Antibody substitutions at the surface of a CBS domain protein

An isoleucine sits in a loop of the target, its greasy side chain within reach of several antibody residues at once. Beside it lie the face of a helix and more polar stretches of loop. The target is a CBS domain-containing protein from the Terrabacteria group, possibly just one domain of it, and the binder is an antibody Fv. Every structure and binding effect here is predicted; nothing has been measured.

Target: MLTVADIMTPNVTTIASGATVAEAIDLMQQRQIRALLVEHRSQDMPFGMVTERDIVYTVVARGHNPEKVLVQDIMRQPCISLAPHLTIQEASQVLSDTSMQRAPVVQDGRLLGVISVTDIFMRGISEPALSH

Starting heavy and light chains: VH: EVQLQQSGPDLVKPGASVKISCKTSGYTSKVYYMHWVKQSHGKSLEWIGGIFVIDGYASYNQKFKDKATMTVDKSSSTGYMELRSLTSEDSAVYYCTRTEFKGGYIFHMAYWGQGTLVTVSS VL: DIQMTQTTSSLSASLGDRVTITCSASQGIGGRLNWYQQKPDGTVKLLIYYADNLQSGVPSRFSGSGSGTDYSLTISNLEPEDIATYYCQQYDYSPYTFGGGTKLEIK

Modelled complex:
């Protein structure tokens, strides 16, 4: 059975919650990525998430100055994290029930990667033989 | 509609343990956190901790980490909280609650149980 | 821990009044604040989530506002069933702390 760990994206870019949205935009554009994980000091849910869609809808559409808006003001928090040993079906159920396109993968407080609907579609639907 | 049914009141002796149950009924997603909240007589509400039902991962308010243990039985839609080494300061009403998600946001304590009175006799 | 302060512990108002209950946080919480109503019999329900969103099934006379550290709950037309204690709660940073509550009485 394929697990979250088998198909997740292990390289994850993070940003501090006190960073500005302008800094988040620069980082996302520089790295050519559509989402950042946000480091937050919460003990039980240590990460938030901010996406290009969040920025466009909550900052750009409202005419706010990205240099004056903090990531913590628009981020998705608390952000549900997934254990690396969950099955793809379990992970898909969480993403579906929460209307999330992606979630951080965390074990013992350590960030291991991100799993997305795209990861599941591209790598999680394949026959088990492909995992060899 | 979601309903949370808690076990009945408990009268216990100092030093003992008590285990409170919380059963979820009605429509329910299997993806949620169950939280536990304490209210001492005449006082505010205190968050004890929360448990993610699908994987059983529990997070505790540091104040309660040596006092409370939360578990879930996903097959029966029932969560539990055990309080140990009881003292008179543990006499309170204890609520179970559960979250509701909307757009990836967690809305803490969208649904509440009726509360369980725990009385620790001196 | 984030301290949640409701400076008014008890409030009396007349039926039909507009009532405002305030809550402040010891640091910015990004609007991650809920309001709860606790009836005298102990029943608790969520009224407002994410600072200003009305929970399904809650009368429209309830509204929330605020940002940063300062938040409020408003009841625009006080009714007899609104006798209760009102709690704010932040969910930005664990532990998820509650305010001390504001008891609303109808005179």
């Amino acid at each position: 059975m394929l697990t979250v760990a088998d198909i997740m994206t292990p390289n994850v870019t993070t940003i501090a919650s006190g960073a500005t949205v302008a800094e988040a935009i620069d980082l996302m554009q520089q790295r050519q990525i559509r989402a950042l994980l946000v480091e937050h000091r919460s003990q039980d849910m240590p990460f938030g998430m901010v996406t290009e869609r969040d920025i466009v809808y909550t900052v750009v559409a409202r005419g706010h100055n990205p240099e004056k808006v903090l990531v913590q003001d628009i981020m998705r928090q608390p952000c549900i994290s997934l254990a690396p040993h969950l099955t793809i079906q379990e992970a898909s159920q969480v993403l579906s029930d929460t209307s999330m396109q992606r979630a951080p993968v965390v074990q013992d407080g350590r960030l291991l990667g991100v799993i997305s609907v795209t990861d599941i579609f591209m790598r999680g639907i394949s026959e088990p033989a492909l995992s060899h | 509609e979601v309903q949370l049914q808690q076990s009945g009141p408990d009268l216990v002796k100092p030093g003992a343990s008590v285990k409170i149950s919380c059963k979820t009924s009605g429509y329910t997603s299997k993806v949620y956190y169950m939280h536990w909240v304490k209210q001492s007589h005449g006082k505010s509400l205190e968050w004890i901790g929360g448990i993610f039902v699908i994987d059983g991962y529990a997070s505790y308010n540091q104040k309660f980490k040596d006092k409370a243990t939360m578990t879930v039985d996903k097959s029966s839609s029932t969560g539990y909280m055990e309080l140990r080494s009881l003292t008179s300061e543990d006499s309170a009403v204890y609520y179970c609650t559960r979250t509701e998600f909307k757009g990836g946001y967690i809305f803490h304590m969208a649904y509440w149980g009726q509360g369980t009175l725990v009385t620790v006799s001196s | 821990d984030i301290q949640m302060t409701q400076t008014t512990s008890s409030l009396s108002a007349s039926l039909g009044d507009r009532v405002t209950i305030t809550c402040s946080a010891s640091q910015g919480i990004g609007g991650r604040l809920n309001w709860y109503q606790q009836k005298p019999d102990g029943t608790v329900k969520l009224l407002i989530y994410y600072a200003d969103n009305l929970q399904s099934g809650v009368p429209s006379r309830f509204s929330g506002s605020g940002s940063g550290t300062d938040y409020s709950l408003t009841i625009s037309n006080l009714e007899p069933e609104d006798i209760a204690t009102y709690y704010c709660q932040q969910y930005d940073y664990s532990p998820y702390t509650f305010g001390g509550g504001t008891k609303l009485e109808i005179k």

Numbering runs sequentially along each chain, not by an antibody scheme. The isoleucine is target I80, met at the start by heavy Y33, F52, F101 and I106. The heavy chain also covers the target helix bearing V94 and D97, while the light chain faces the target loops around H40 and Q77. Each design is compared with its parent, the best design so far.

Heavy Y105F leaves predicted binding about the same. In CDR-H3, the tyrosine rests against target R76; without the hydroxyl, the ring lies against target C79 instead, and heavy F107 picks up target P78. This looks like an even trade, and the parent stays.

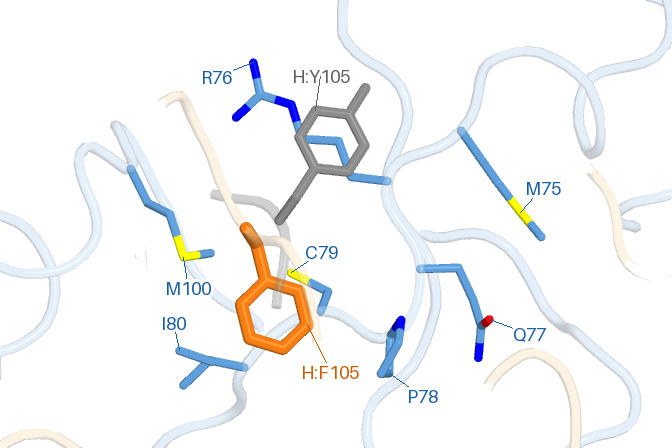
Heavy Y105F near target R76, C79 and I80, with the old side chain gray, the new one orange and target residues blue. Dashes in these pictures mark polar contacts in a single prediction; some don't hold up in repeat predictions, and the text doesn't count them.

With light R32Y, predicted binding is much weaker. The CDR-L1 arginine hydrogen-bonds to the backbone of target Q72 and leans on Q77. The tyrosine design yields no reliable model of the complex, so we can only infer that a long, flexible hydrogen-bond donor suits this loop better than a rigid ring. The substitution is dropped.

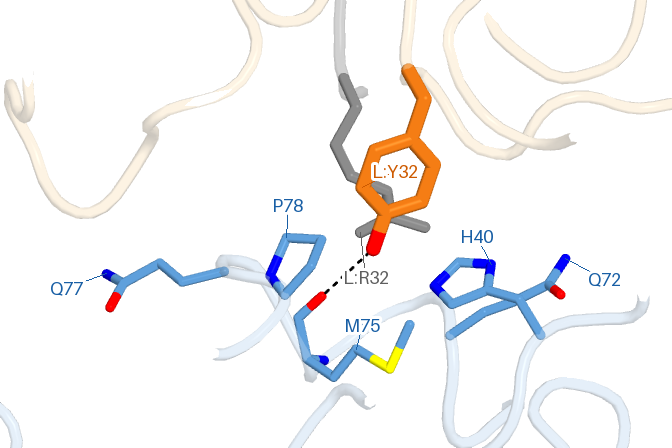
Light R32Y beside target Q72, M75 and Q77.

Heavy K30L/Y57L is computed to be favorable. In CDR-H1, K30 only grazes target D97, and the leucine makes no lasting contact. In CDR-H2, Y57 has no consistent partner, while its replacement brushes target A83 and H85. Light D92 also gains a backbone hydrogen bond to target Q77. These small shifts do not clearly explain the gain, and neither leucine can be credited alone. This design becomes the parent.

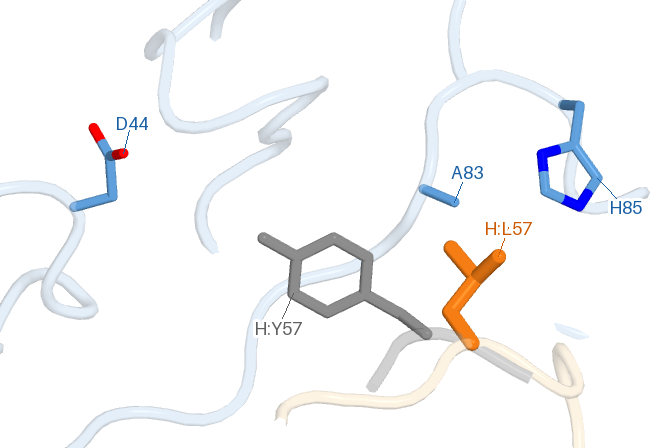
Heavy Y57L with target D44, A83 and H85.

Combining heavy I106T with light S94Q makes little difference to predicted binding. The CDR-H3 isoleucine's packing against target P78 and I80 disappears with the smaller, polar threonine, and light D92 loses its bond to target Q77. Meanwhile the glutamine in CDR-L3 settles against target M45, which the serine hardly reaches. Gains and losses may cancel; neither substitution is kept.

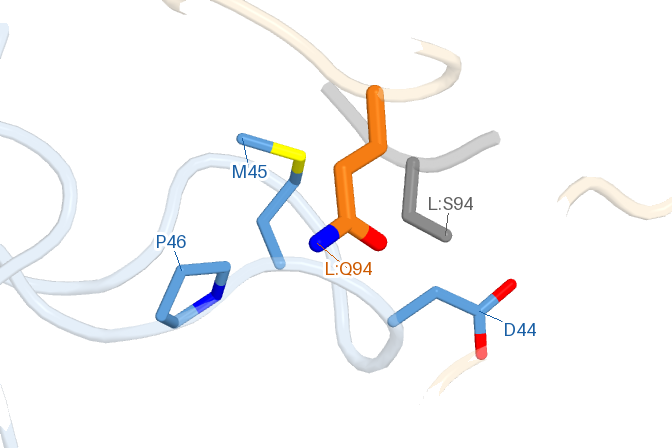
Light S94Q next to target D44, M45 and P46.

Predicted binding is weaker for heavy V31T with light Y91S. The CDR-H1 valine lies across target Q93, V94 and D97. Threonine, similar in shape but polar, adds a hydrogen bond to D97 and lets go of Q93. In CDR-L3, serine scarcely reaches target P78, which the tyrosine ring covers. Light R32 gains a bond to the target Q77 backbone, and light Y93 loses target R41. Lost packing may outweigh the new bonds, though either substitution could be responsible. The parent is retained.

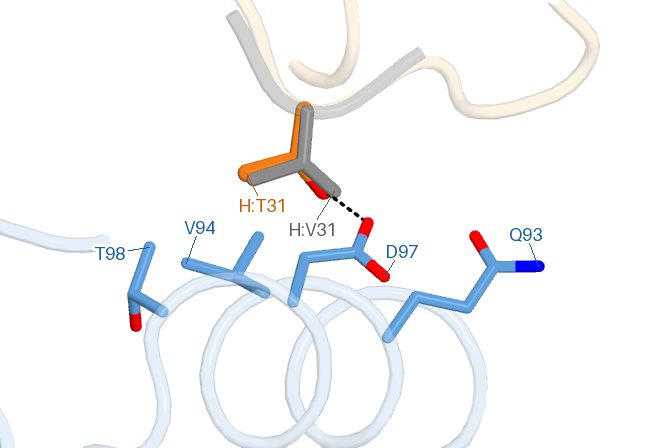
Heavy V31T against target Q93, V94, D97 and T98.

Heavy I54H is computed to be strongly unfavorable and is discarded. This CDR-H2 isoleucine sits against target E90 and V94 on the helix. With histidine, the antibody has no dependable placement. A flat, polar ring is probably a poor replacement for an aliphatic side chain against valine.

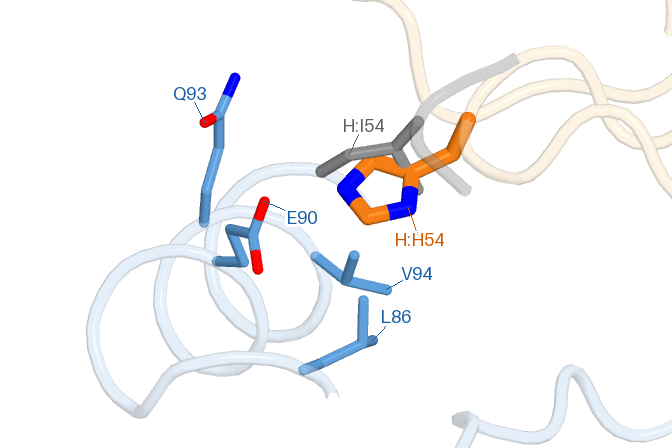
Heavy I54H facing target L86, E90 and V94.

Heavy I54E also makes predicted binding much weaker and is not kept. Again no trustworthy pose emerges. Glutamate would bring negative charge close to target E90, but repulsion cannot account for the histidine result. The shared explanation is more likely the loss of hydrophobic cover over target V94.

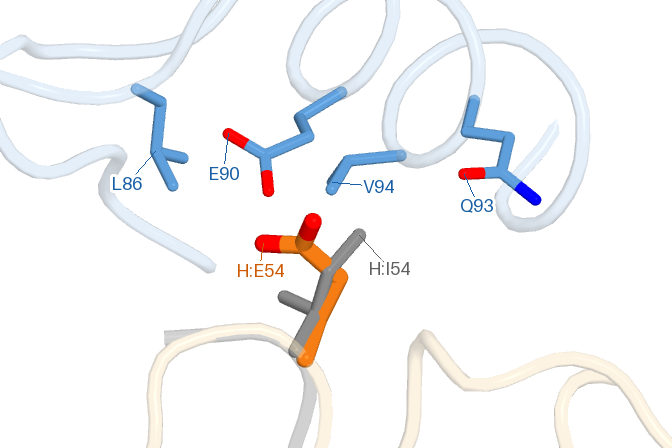
Heavy I54E laid onto the parent's pose, with target L86, E90 and V94.

Heavy Y105F, now on the parent carrying heavy K30L/Y57L, gives stronger predicted binding. Here the tyrosine has no stable partner, whereas phenylalanine reaches target I80, a plausible match for a ring without a polar tip. The same substitution was neutral earlier, when the ring met target C79, so its value seems to depend on how the loop sits. It is carried forward.

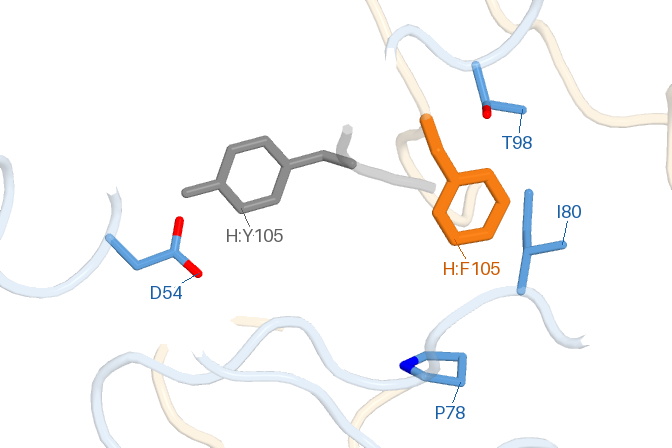
Heavy Y105F among target D54, P78, I80 and T98.

Predicted binding is stronger with heavy F107I. The CDR-H3 phenylalanine touches target P78, yet the isoleucine has no persistent contact at all. The gains lie elsewhere: heavy Y33 meets target M45, heavy S59 meets target D44, and the heavy G103 backbone bonds to target R76. Light R32 and D92 give up bonds to target Q72 and Q77, respectively. Perhaps removing the ring lets the loop settle differently, a reminder that a substitution can act through other residues. This is the new parent.

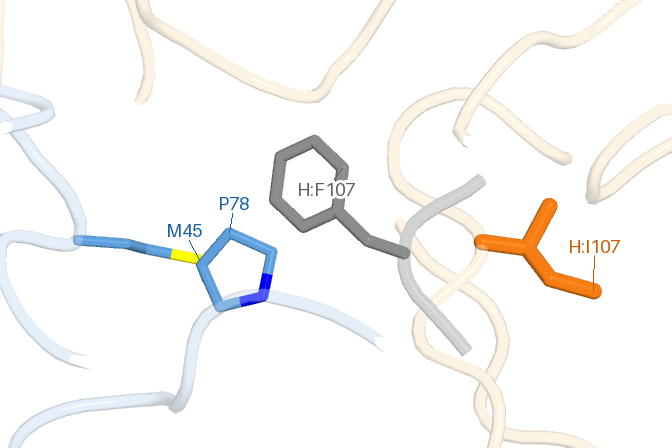
Heavy F107I near target M45 and P78.

Heavy V31L/G103R is computed to be very unfavorable. In the parent, the valine fits against target Q93, V94 and D97, and the glycine backbone bonds to target R76. The new design cannot be placed with confidence. Leucine may crowd the helix, or arginine may restrict the loop and bring positive charge toward R76; the pair does not tell us which. Both are dropped.

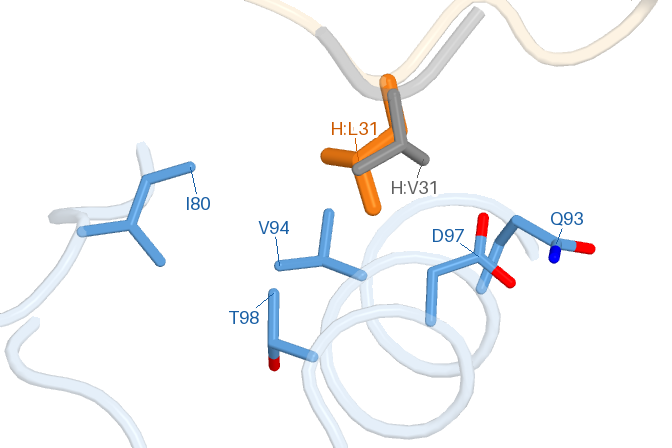
Heavy V31L alongside target I80, Q93, V94 and D97.

For light Y93W, predicted binding is weaker. Both rings lie along target H40, R41 and S42, but only the CDR-L3 tyrosine hydrogen-bonds to H40, including its backbone. Neighboring light S94 also loses a bond to target S42. A bigger ring apparently cannot make up for these polar contacts, and tyrosine stays.

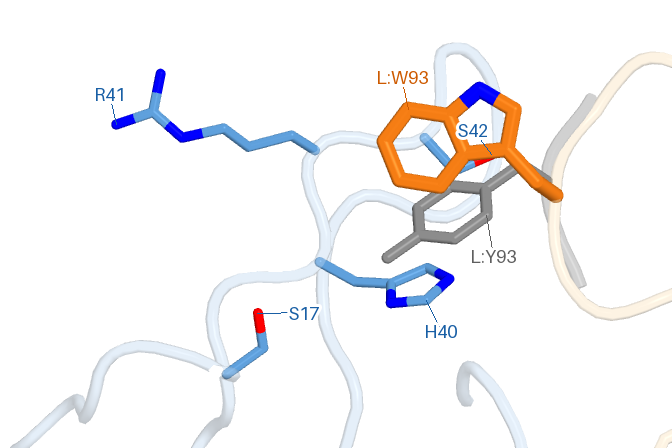
Light Y93W with target H40, R41 and S42.

Light R32Y/D92Y weakens predicted binding greatly. In this parent, the arginine bonds to the backbone of target M75 and R76; tyrosine bonds to that of M75 and Q77 and still rests on Q77. In CDR-L3, D92 hydrogen-bonds to target H40, while its replacement merely skims target Q72, M75 and Q77. Heavy Y33, S59 and G103 lose their holds on target M45, D44 and R76. Losing the H40 bonds may hurt, but R32Y was already costly alone, so the effect of D92Y is uncertain. The parent stands.

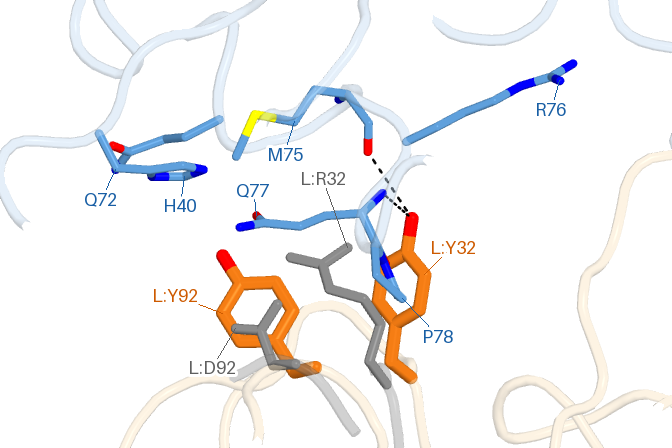
Light R32Y/D92Y around target H40, Q72, M75, R76 and Q77.

The pair light S94L/Y96M is computed to be highly unfavorable. The CDR-L3 serine now hydrogen-bonds to target S42, D44 and the Q43 backbone, and Y96 both bonds to and rests on D44. Leucine turns to target M45 and P46, and methionine finds no regular partner. Light D92 gains a salt bridge to target R41, light R32 a bond to the target Q72 backbone, and light Y93 contact with target M45, but the same heavy Y33, S59 and G103 contacts vanish. Leaving target D44 without these hydroxyl partners is a likely cost. Serine itself may not be essential, since the design containing light S94Q was neutral in an earlier parent. Neither substitution is adopted.

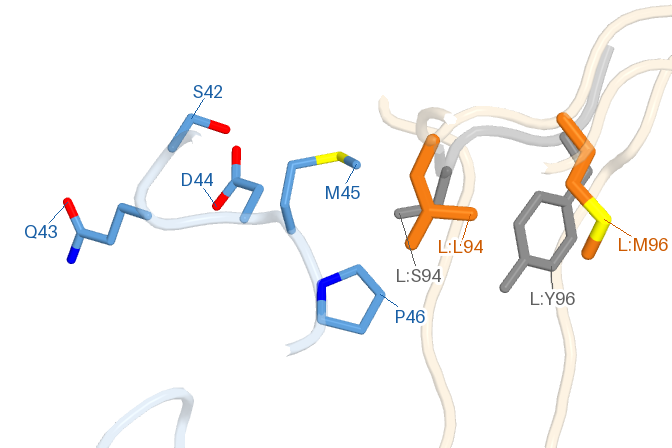
Light S94L/Y96M beside target S42, Q43, D44, M45 and P46.

With heavy F101L, predicted binding is far weaker. The CDR-H3 phenylalanine spans target I80 and T98; leucine keeps T98 but contacts D97 in place of I80. Heavy G103 and G104 lose their backbone bonds to target R76 and heavy Y33 leaves target M45, although heavy L57 gains target H85. The ring probably both covers I80 and positions the loop, so hydrophobicity alone seems insufficient. The parent is unchanged.

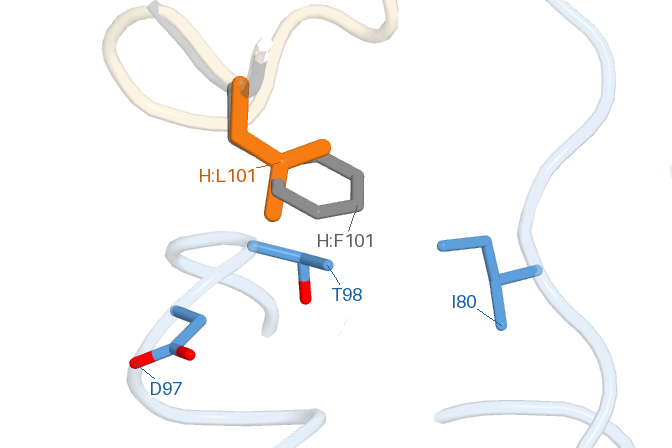
Heavy F101L with target I80, D97 and T98.

The best design overall carries heavy K30L/Y57L/Y105F/F107I and the original light chain. Its predicted binding is much stronger than the start's, and its interface is modelled with confidence.

Final heavy and light chains: VH: EVQLQQSGPDLVKPGASVKISCKTSGYTSLVYYMHWVKQSHGKSLEWIGGIFVIDGLASYNQKFKDKATMTVDKSSSTGYMELRSLTSEDSAVYYCTRTEFKGGFIIHMAYWGQGTLVTVSS VL: DIQMTQTTSSLSASLGDRVTITCSASQGIGGRLNWYQQKPDGTVKLLIYYADNLQSGVPSRFSGSGSGTDYSLTISNLEPEDIATYYCQQYDYSPYTFGGGTKLEIK

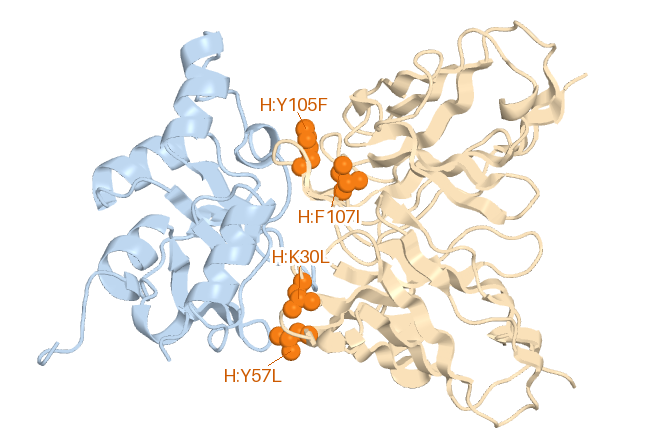
The whole final complex, with the target pale blue, the binder pale orange and side chains that differ from the start as orange spheres.

For this target, the predictions favor hydrophobic cover over I80 and V94, with an aromatic ring at heavy 101 and an aliphatic side chain at heavy 54, supported by heavy Y33, F52 and I106. Compact valine at heavy 31 appears to suit the helix, though it was only changed in pairs. In CDR-H3, they favor isoleucine over phenylalanine at heavy 107 and, depending on context, phenylalanine at heavy 105, whose ring ends up against target R76.

The target's polar loops call for hydrogen-bond partners: the heavy G103 and G104 backbone for target R76, light R32 for the target M75 and R76 backbone, light D92 and Y93 for target H40, and light S94 and Y96 for target S42 through D44. The predictions argue against histidine or glutamate at heavy 54, leucine at heavy 101, tyrosine at light 32, tryptophan at light 93, and replacing both hydroxyls facing target D44 with hydrophobic side chains.